Student: How does a small protein hold on to a surface that mixes greasy side chains with lysines and arginines? That is the problem posed by this type II toxin-antitoxin system toxin of the RelE/ParE family, from Eubacteriales, and I have a 64-residue minibinder to start from.

The target sequence is: MTYKIKYLPLAVQDLNDIARYLSGFYPKTARRVLKEMREKITKLGDTPRMCEVYALDPTYRKLVADQYLVFYHVNENIKVVEIHRVLRGSWNLPQYLE

The starting binder is: RQKEYDEEAIDIIWEFMEKLLEALEAIEESEKNNGDKGKKSEKDKERVEMLLERFEDILRRLLQ

The predicted pose of the binder on its target:
Amino acid sequence: MTYKIKYLPLAVQDLNDIARYLSGFYPKTARRVLKEMREKITKLGDTPRMCEVYALDPTYRKLVADQYLVFYHVNENIKVVEIHRVLRGSWNLPQYLE
Amino acid sequence: RQKEYDEEAIDIIWEFMEKLLEALEAIEESEKNNGDKGKKSEKDKERVEMLLERFEDILRRLLQ
């Protein structure tokens, strides 16, 4: 059974910010990272629980793509993977996950 | 209540990001080759700006 993948508005804004930031410095790296991220997010539809639970807030699971972390929820009731944020691993993450 | 975007809407966003990165790679390749810095580079920069404007328009519509 394949879960549907849905993105929250902040996650979409996060993706835009990443594309703009990386495009100023490293277009080739940006393409590789975003391609990896898209592929990994797509896999969550088939294996929504493959990624680690985020220890500081266990309502999230954490998908790693290069230096970025995709934070998502698995909504078992409606079979949806909800993409909440895409954040840089070096950030102070709790303030972005409220 | 939060809006959610389905895969079809997000595929449009992913496609724009791929086009943006392709245009930026073309600019980087043009600068390495040196050639027509002025004219070719300016055209590529205009293309990137147009793609960014379209991307931001799409985001505004989705984030309403």
């Amino acid at each position: 059974m394949t879960y549907k993948i849905k993105y929250l508005p902040l996650a979409v804004q996060d993706l835009n910010d990443i594309a703009r930031y990386l495009s100023g410095f490293y277009p080739k790296t940006a393409r590789r990272v975003l391609k990896e991220m898209r592929e990994k997010i797509t896999k969550l539809g088939d294996t929504p629980r493959m990624c680690e639970v985020y220890a500081l807030d266990p309502t999230y699971r954490k998908l790693v793509a290069d230096q970025y972390l995709v934070f998502y929820h698995v909504n078992e009731n409606i079979k949806v993977v909800e993409i909440h944020r895409v954040l840089r691993g070096s950030w102070n993450l709790p303030q972005y996950l409220e | 209540r939060q809006k959610e975007y389905d895969e079809e809407a997000i595929d449009i966003i992913w496609e724009f990001m791929e086009k943006l990165l392709e245009a930026l790679e073309a600019i980087e390749e043009s600068e390495k080759n040196n050639g027509d810095k002025g004219k070719k580079s300016e055209k590529d920069k205009e293309r990137v700006e147009m793609l960014l404007e379209r991307f931001e328009d799409i985001l505004r519509r989705l984030l309403q």

Tutor: It has to cover nonpolar patches without leaving charges buried and unpaired. The structures and outcomes we discuss are a model's predictions, plausible but never measured. Each design is compared with the incumbent, the best so far, and mutations always refer to the binder.

Student: What is the expected binding outcome of Y5I/I10V?

Tutor: Probably improved binding, and this becomes the incumbent. The starting design has no reliable placement. Now binder I5, in the N-terminal loop, makes a backbone hydrogen bond with target Y7 and rests against target P9 and V12, while V10, in the first helix, meets target Y7. Smaller side chains may let the backbone approach that strand, though neither mutation is isolated.

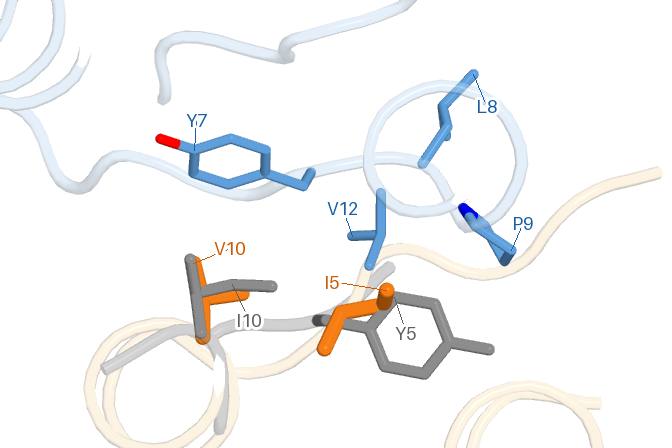
Y5I/I10V near target Y7, P9 and V12, with old side chains gray, new ones orange and target residues blue. In every panel, a dashed line is a polar contact in that particular model; only those that persist from model to model count as bonds in the text.

Student: Is predicted binding worse or better with Q2T/K3L?

Tutor: Worse. In the loop, position 2 shifts from target L8 to P9, and position 3 only grazes the target before and after. Such small changes don't explain the loss.

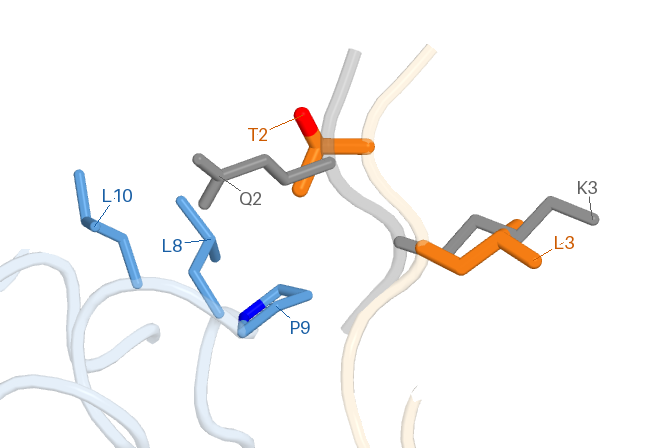
Q2T/K3L near target L8, P9 and L10.

Student: Would E28S/E29F be expected to strengthen the grip?

Tutor: No, predicted binding stays roughly where it is, so the incumbent stands. Serine gives up E28's contact with target P27, and position 29 makes no lasting contact as either residue. This end of the first helix seems peripheral.

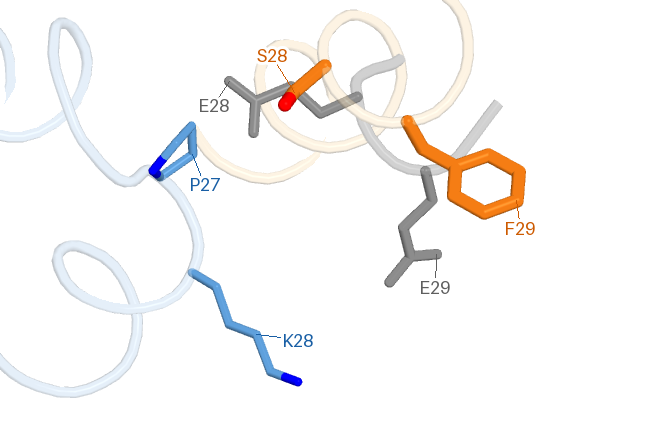
E28S/E29F near target P27 and K28.

Student: Is Q2V/E25L worth pursuing?

Tutor: Not for binding, which is predicted to be about unchanged. Binder E25 forms a salt bridge with target R31; leucine instead lies against target P27, K28 and R31. Nonpolar contact may make up for the lost charge pair. V2 moves from target L8 to P9.

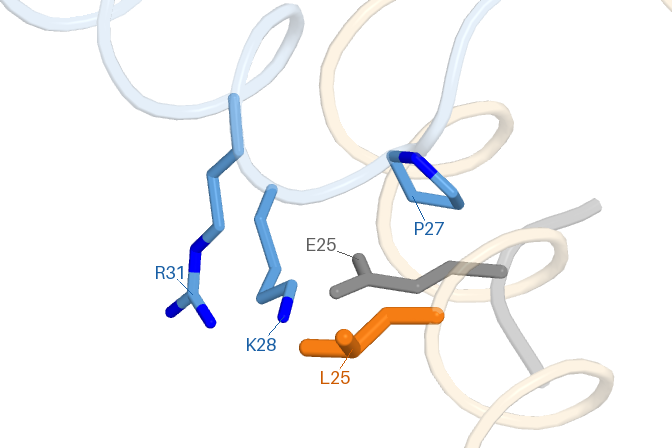
E25L near target P27, K28 and R31.

Student: Is E4D/E29I a predicted upgrade or downgrade?

Tutor: A downgrade, and the binder loses its reliable placement. Binder E4 lies against target K6 and E82, close to the latter's like charge. Aspartate keeps that charge with less carbon for packing. Since position 29 has no lasting contact, I suspect E4D, without proof.

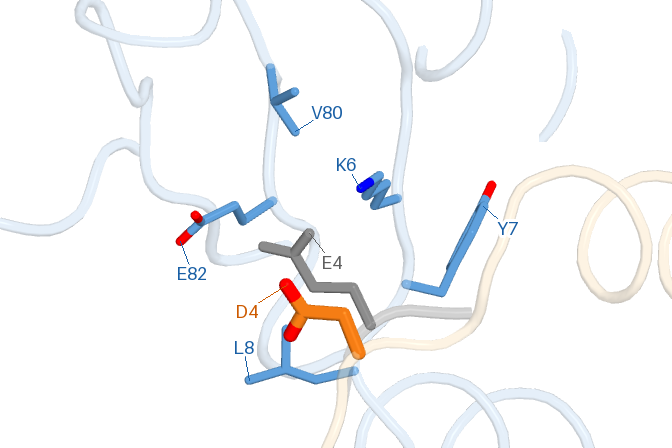
E4D near target K6, L8 and E82.

Student: What outcome is expected for E7L/E15W?

Tutor: Probably diminished binding, with no dependable docking. In the first helix, E7 only brushes target K4 and I5, and E15 brushes target R38. Losing acids near basic residues could matter, but such faint contacts settle little.

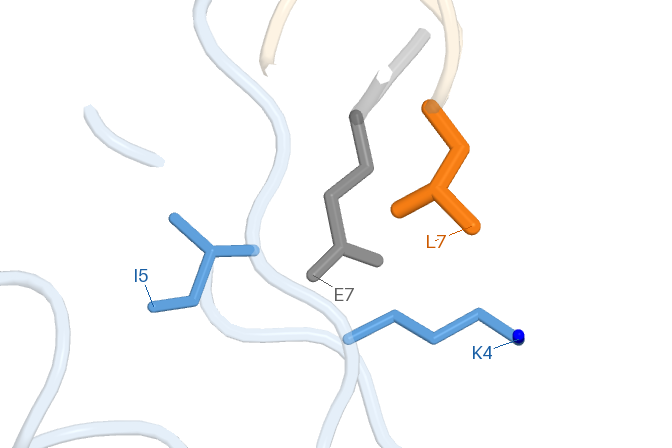
E7L near target K4 and I5.

Student: Does E7K/E53R make modelled binding worse or better?

Tutor: Neither, so it isn't kept. Binder K7 gains a backbone hydrogen bond with target I5, a hydrogen bond to target T42 and packing against target Y7. Binder W14, though, loses its hydrogen bond to that tyrosine, perhaps offsetting the gain. Position 53, in the second helix, loses a faint touch on target R20.

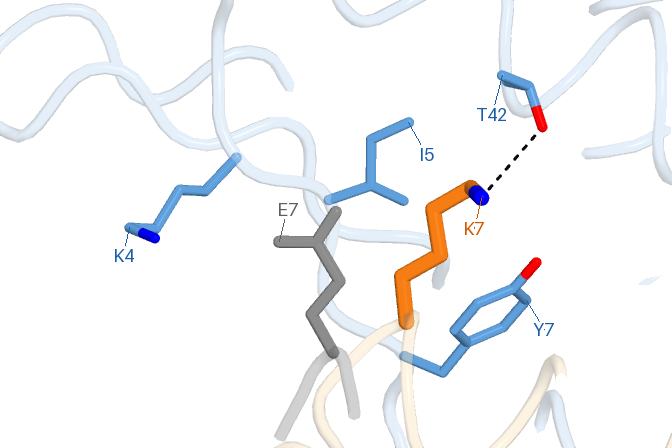
E7K near target I5, Y7 and T42.

Student: Would I5A/D11E/L21Y tighten the predicted hold?

Tutor: No, it greatly weakens it, and the binding mode becomes uncertain. Alanine trims the side chain lying on target P9 and V12, glutamate lengthens the acid paired with target R38, and tyrosine adds bulk where L21 meets target A30 and R31. Any of these could be responsible.

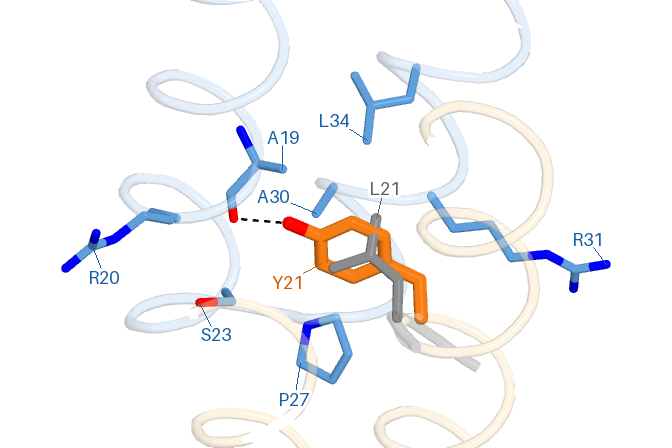
L21Y near target S23, A30 and R31.

Student: Do the predictions make I5S/E15D worth pursuing?

Tutor: No, it is expected to bind worse and has no trustworthy placement. Serine could still make binder I5's backbone bond, but offers little to target P9 and V12, which suggests that side chain matters. Shortening E15 near target R38 may also contribute.

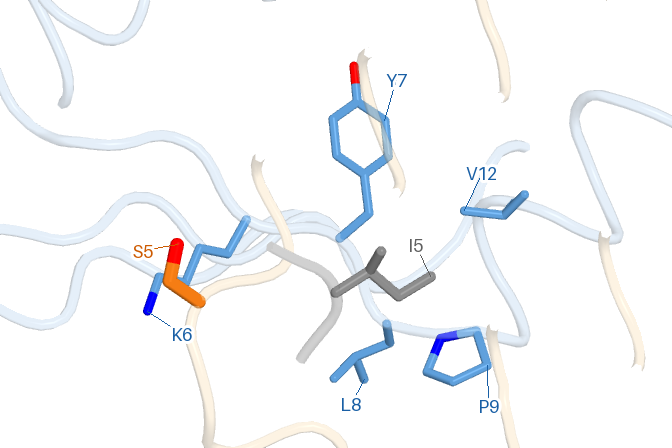
I5S, laid onto the earlier design's pose, near target Y7, P9 and V12.

Student: Is W14F/F55L an upgrade or a downgrade in the model?

Tutor: A large upgrade, and the new incumbent. Binder W14 sits among target L15, L34, M37 and R38 and hydrogen-bonds to target Y7. Phenylalanine gives up that bond and M37 but keeps the rest, while binder M17 gains target N16 and L34. The smaller ring may let the helix seat better. Position 55 only skims target N16 either way, but F55L could still help through the binder's own fold.

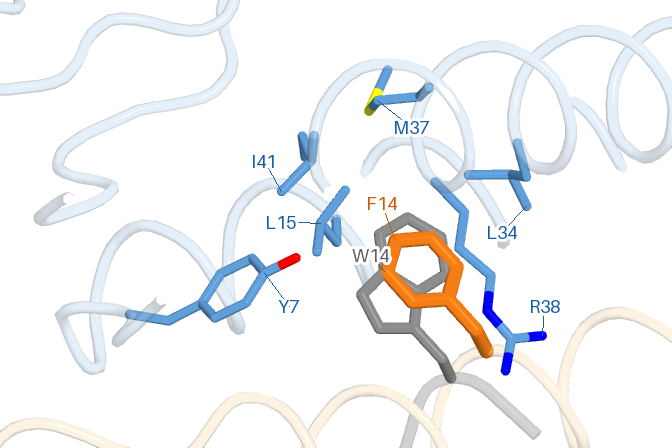
W14F near target Y7, L15, L34 and R38.

Student: What is the expected outcome of D6N/D11W?

Tutor: Probably much diminished binding, with no settled position on the target. Binder D6 and D11 form salt bridges with target K6 and R38, respectively. Both charges go, and tryptophan adds considerable bulk, so the causes are tangled.

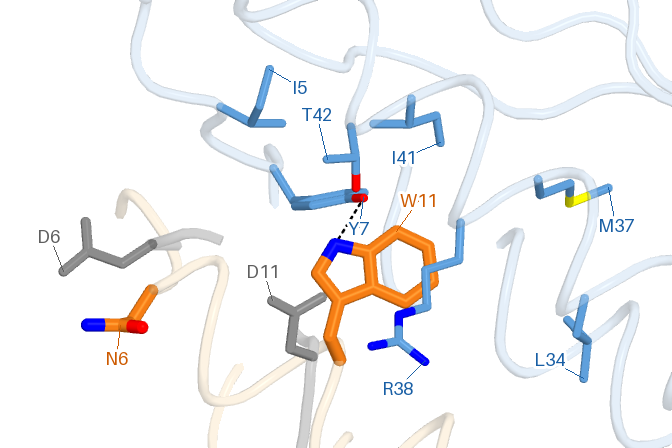
D6N/D11W with target Y7, R38 and T42.

Student: Is binding predicted to be worse or better with Q2I/E7Y?

Tutor: Worse. In this incumbent, binder E7 hydrogen-bonds to target T42 and the backbone of target I5. Tyrosine keeps those bonds and adds target Y7 and I41, while I2 adds target L8. But binder I5, D11 and M17 lose packing, so the ring may nudge the binder out of place.

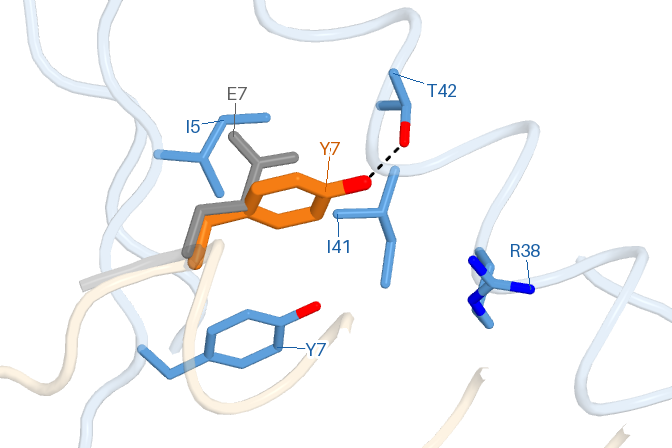
E7Y near target I5, Y7, I41 and T42.

Student: Would R1Y/V10I strengthen the modelled grip?

Tutor: No, it is far weaker, and the docking turns unreliable. Binder R1 hardly reaches target E82, whereas V10 sits against target Y7. Restoring the starting isoleucine may crowd that spot, though R1Y could share the blame.

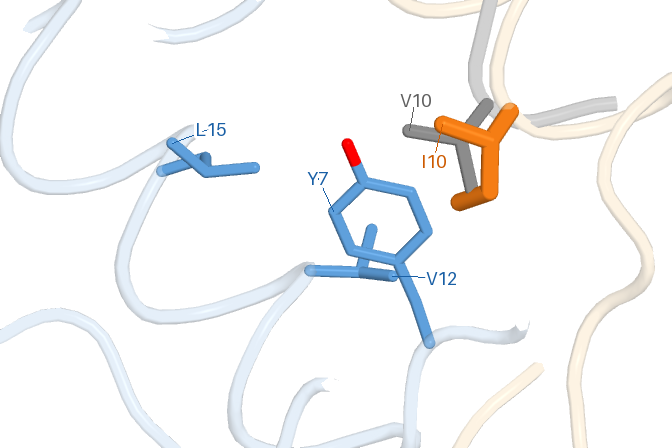
V10I near target Y7, V12 and L15.

Student: Is E7F/D11L/E22K a variant to pursue?

Tutor: No, it is predicted to bind far worse, without a credible placement. The side chains at 7 and 11 lose their polar groups near target T42 and R38, and position 22 turns positive beside target R31. Each change plausibly suits this basic stretch poorly.

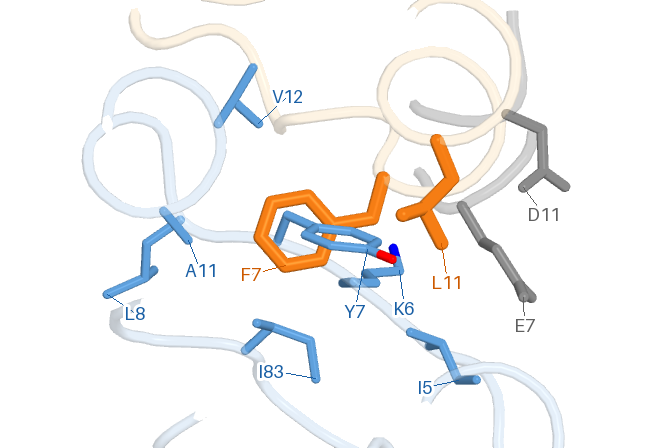
E7F/D11L, laid onto the earlier design's pose, with target I5, K6 and Y7.

Student: Is E4D/F14L expected to be an upgrade or a downgrade?

Tutor: A steep downgrade, with the binding mode in doubt. Leucine may not fill the space that binder F14 occupies among target L15, L34 and R38. But E4D, beside target E82, also appears in an earlier setback, so I can't single out F14L.

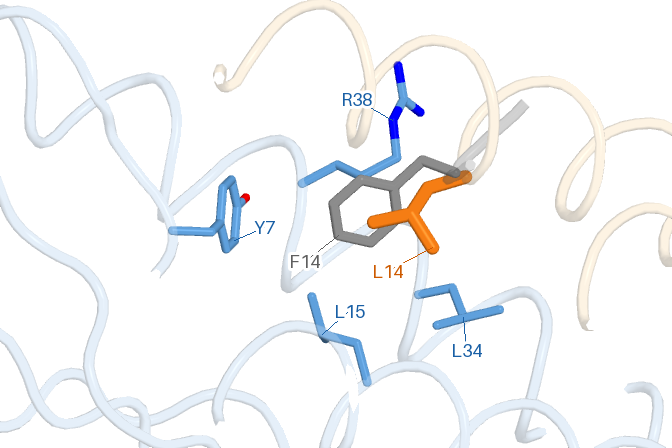
F14L near target L15, L34 and R38.

Student: What binding outcome is expected from E4L/D11N/M17F?

Tutor: Probably improved binding, and it takes over as incumbent. Binder L4 removes the like charge beside target E82 and lies against that residue, K6 and L8. F17 stays on target A19 and L34, giving up N16, which binder F14 picks up while leaving L34. N11 loses the salt bridge to target R38, so that pair is dispensable here. Relieved repulsion and a well-placed ring are both plausible reasons.

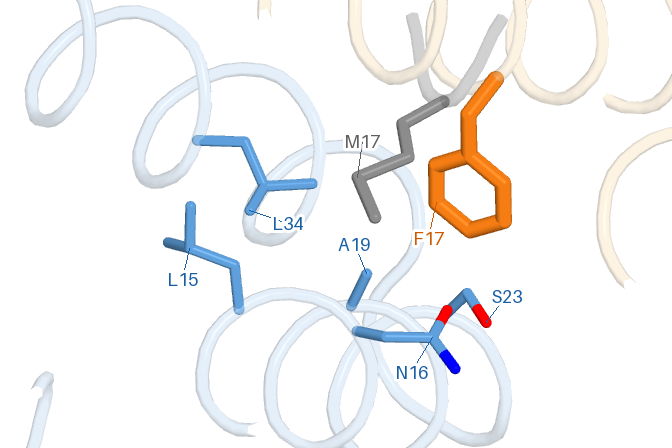
M17F near target N16, A19 and L34.

Student: Is computed binding worse or better with E7F/E25H?

Tutor: Far worse. Binder F7 adds target I41 but loses the hydrogen bond to T42. H25 keeps only target P27, dropping E25's salt bridge to R31 and its hydrogen bond to the K28 backbone. Leucine is tolerated at 25 in an earlier design, so charge loss alone is an unlikely explanation; histidine also fails to replace the packing.

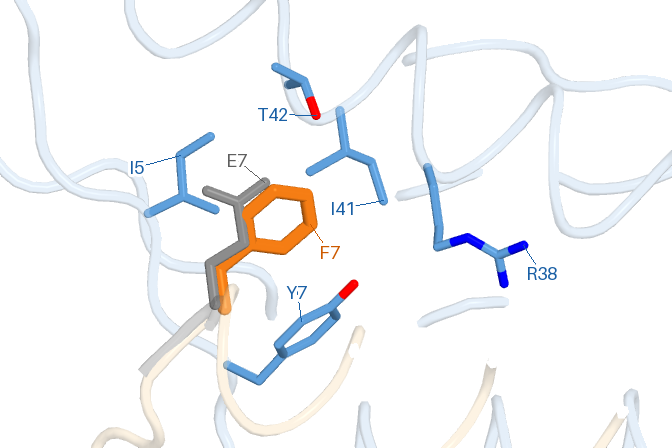
E7F near target I5, I41 and T42.

Student: Would K3N/E22N improve the predicted grip?

Tutor: No, it stays about the same, and the incumbent remains. Binder N3 eases away from target P9, and N22 hydrogen-bonds to target R31 where glutamate rests against it. Neither original charge seems essential.

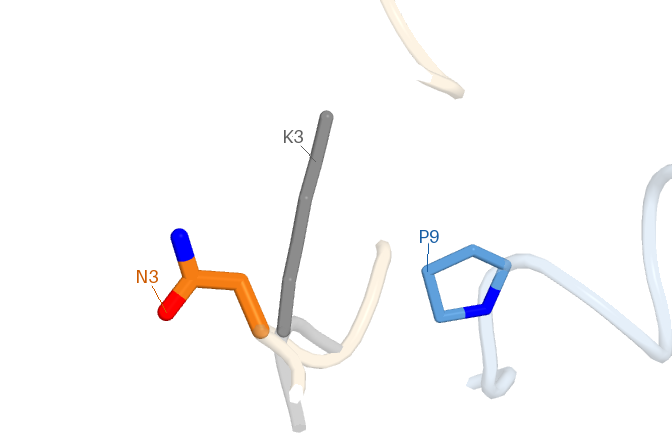
K3N near target P9.

Student: Is V10I/E15F worth taking further?

Tutor: No, its predicted binding is worse. Binder I10 adds target V12 to its contact with Y7, but F15 only grazes target R38, where E15 makes a salt bridge in this incumbent. The lost charge pair, crowding at 10, or both may outweigh the added contact.

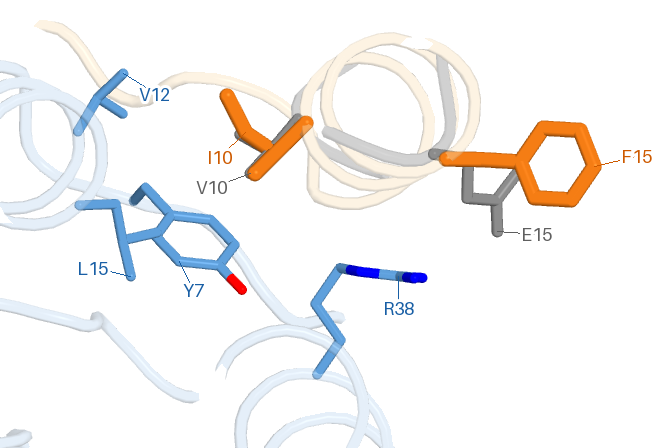
V10I/E15F near target Y7, V12 and R38.

Student: Which design comes out best overall?

Tutor: The one carrying E4L/Y5I/I10V/D11N/W14F/M17F/F55L. It is predicted to bind far better than the start, with a confidently modelled interface.

Its sequence is: RQKLIDEEAVNIIFEFFEKLLEALEAIEESEKNNGDKGKKSEKDKERVEMLLERLEDILRRLLQ

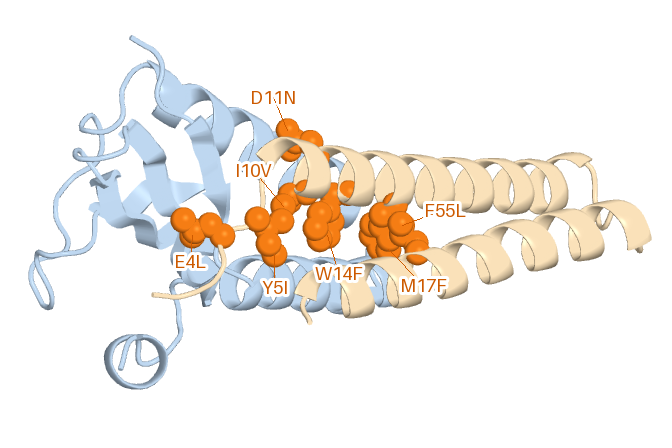
The whole final complex, with the target pale blue, the binder pale orange and side chains that differ from the start as orange spheres.

Student: So what does this target want from a binder?

Tutor: The predictions favor a binder that follows the target's strand, with backbone hydrogen bonds from binder positions 5 and 7 to target Y7 and I5. Around these, they favor leucine at 4, isoleucine at 5, a compact valine at 10, and a flexible polar residue at 7 near target T42. Binder D6 pairs with target K6.

Along the first helix, they favor phenylalanines at 14 and 17 over target L15, A19 and L34, with L21 beyond them and a small polar residue at 11. Binder E15 and E18 pair with target R38, and E25 with target R31. From the second helix, E56 pairs with target R20, while L59 and L63 cover target N16, P9, V12 and Q13; these positions and 18 are never varied.

The predictions disfavor aspartate at 4, tiny residues at 5, aromatics at 7, isoleucine at 10, large hydrophobes at 11 and replacing the glutamate at 15. Every design combines mutations, so each of these preferences is an inference.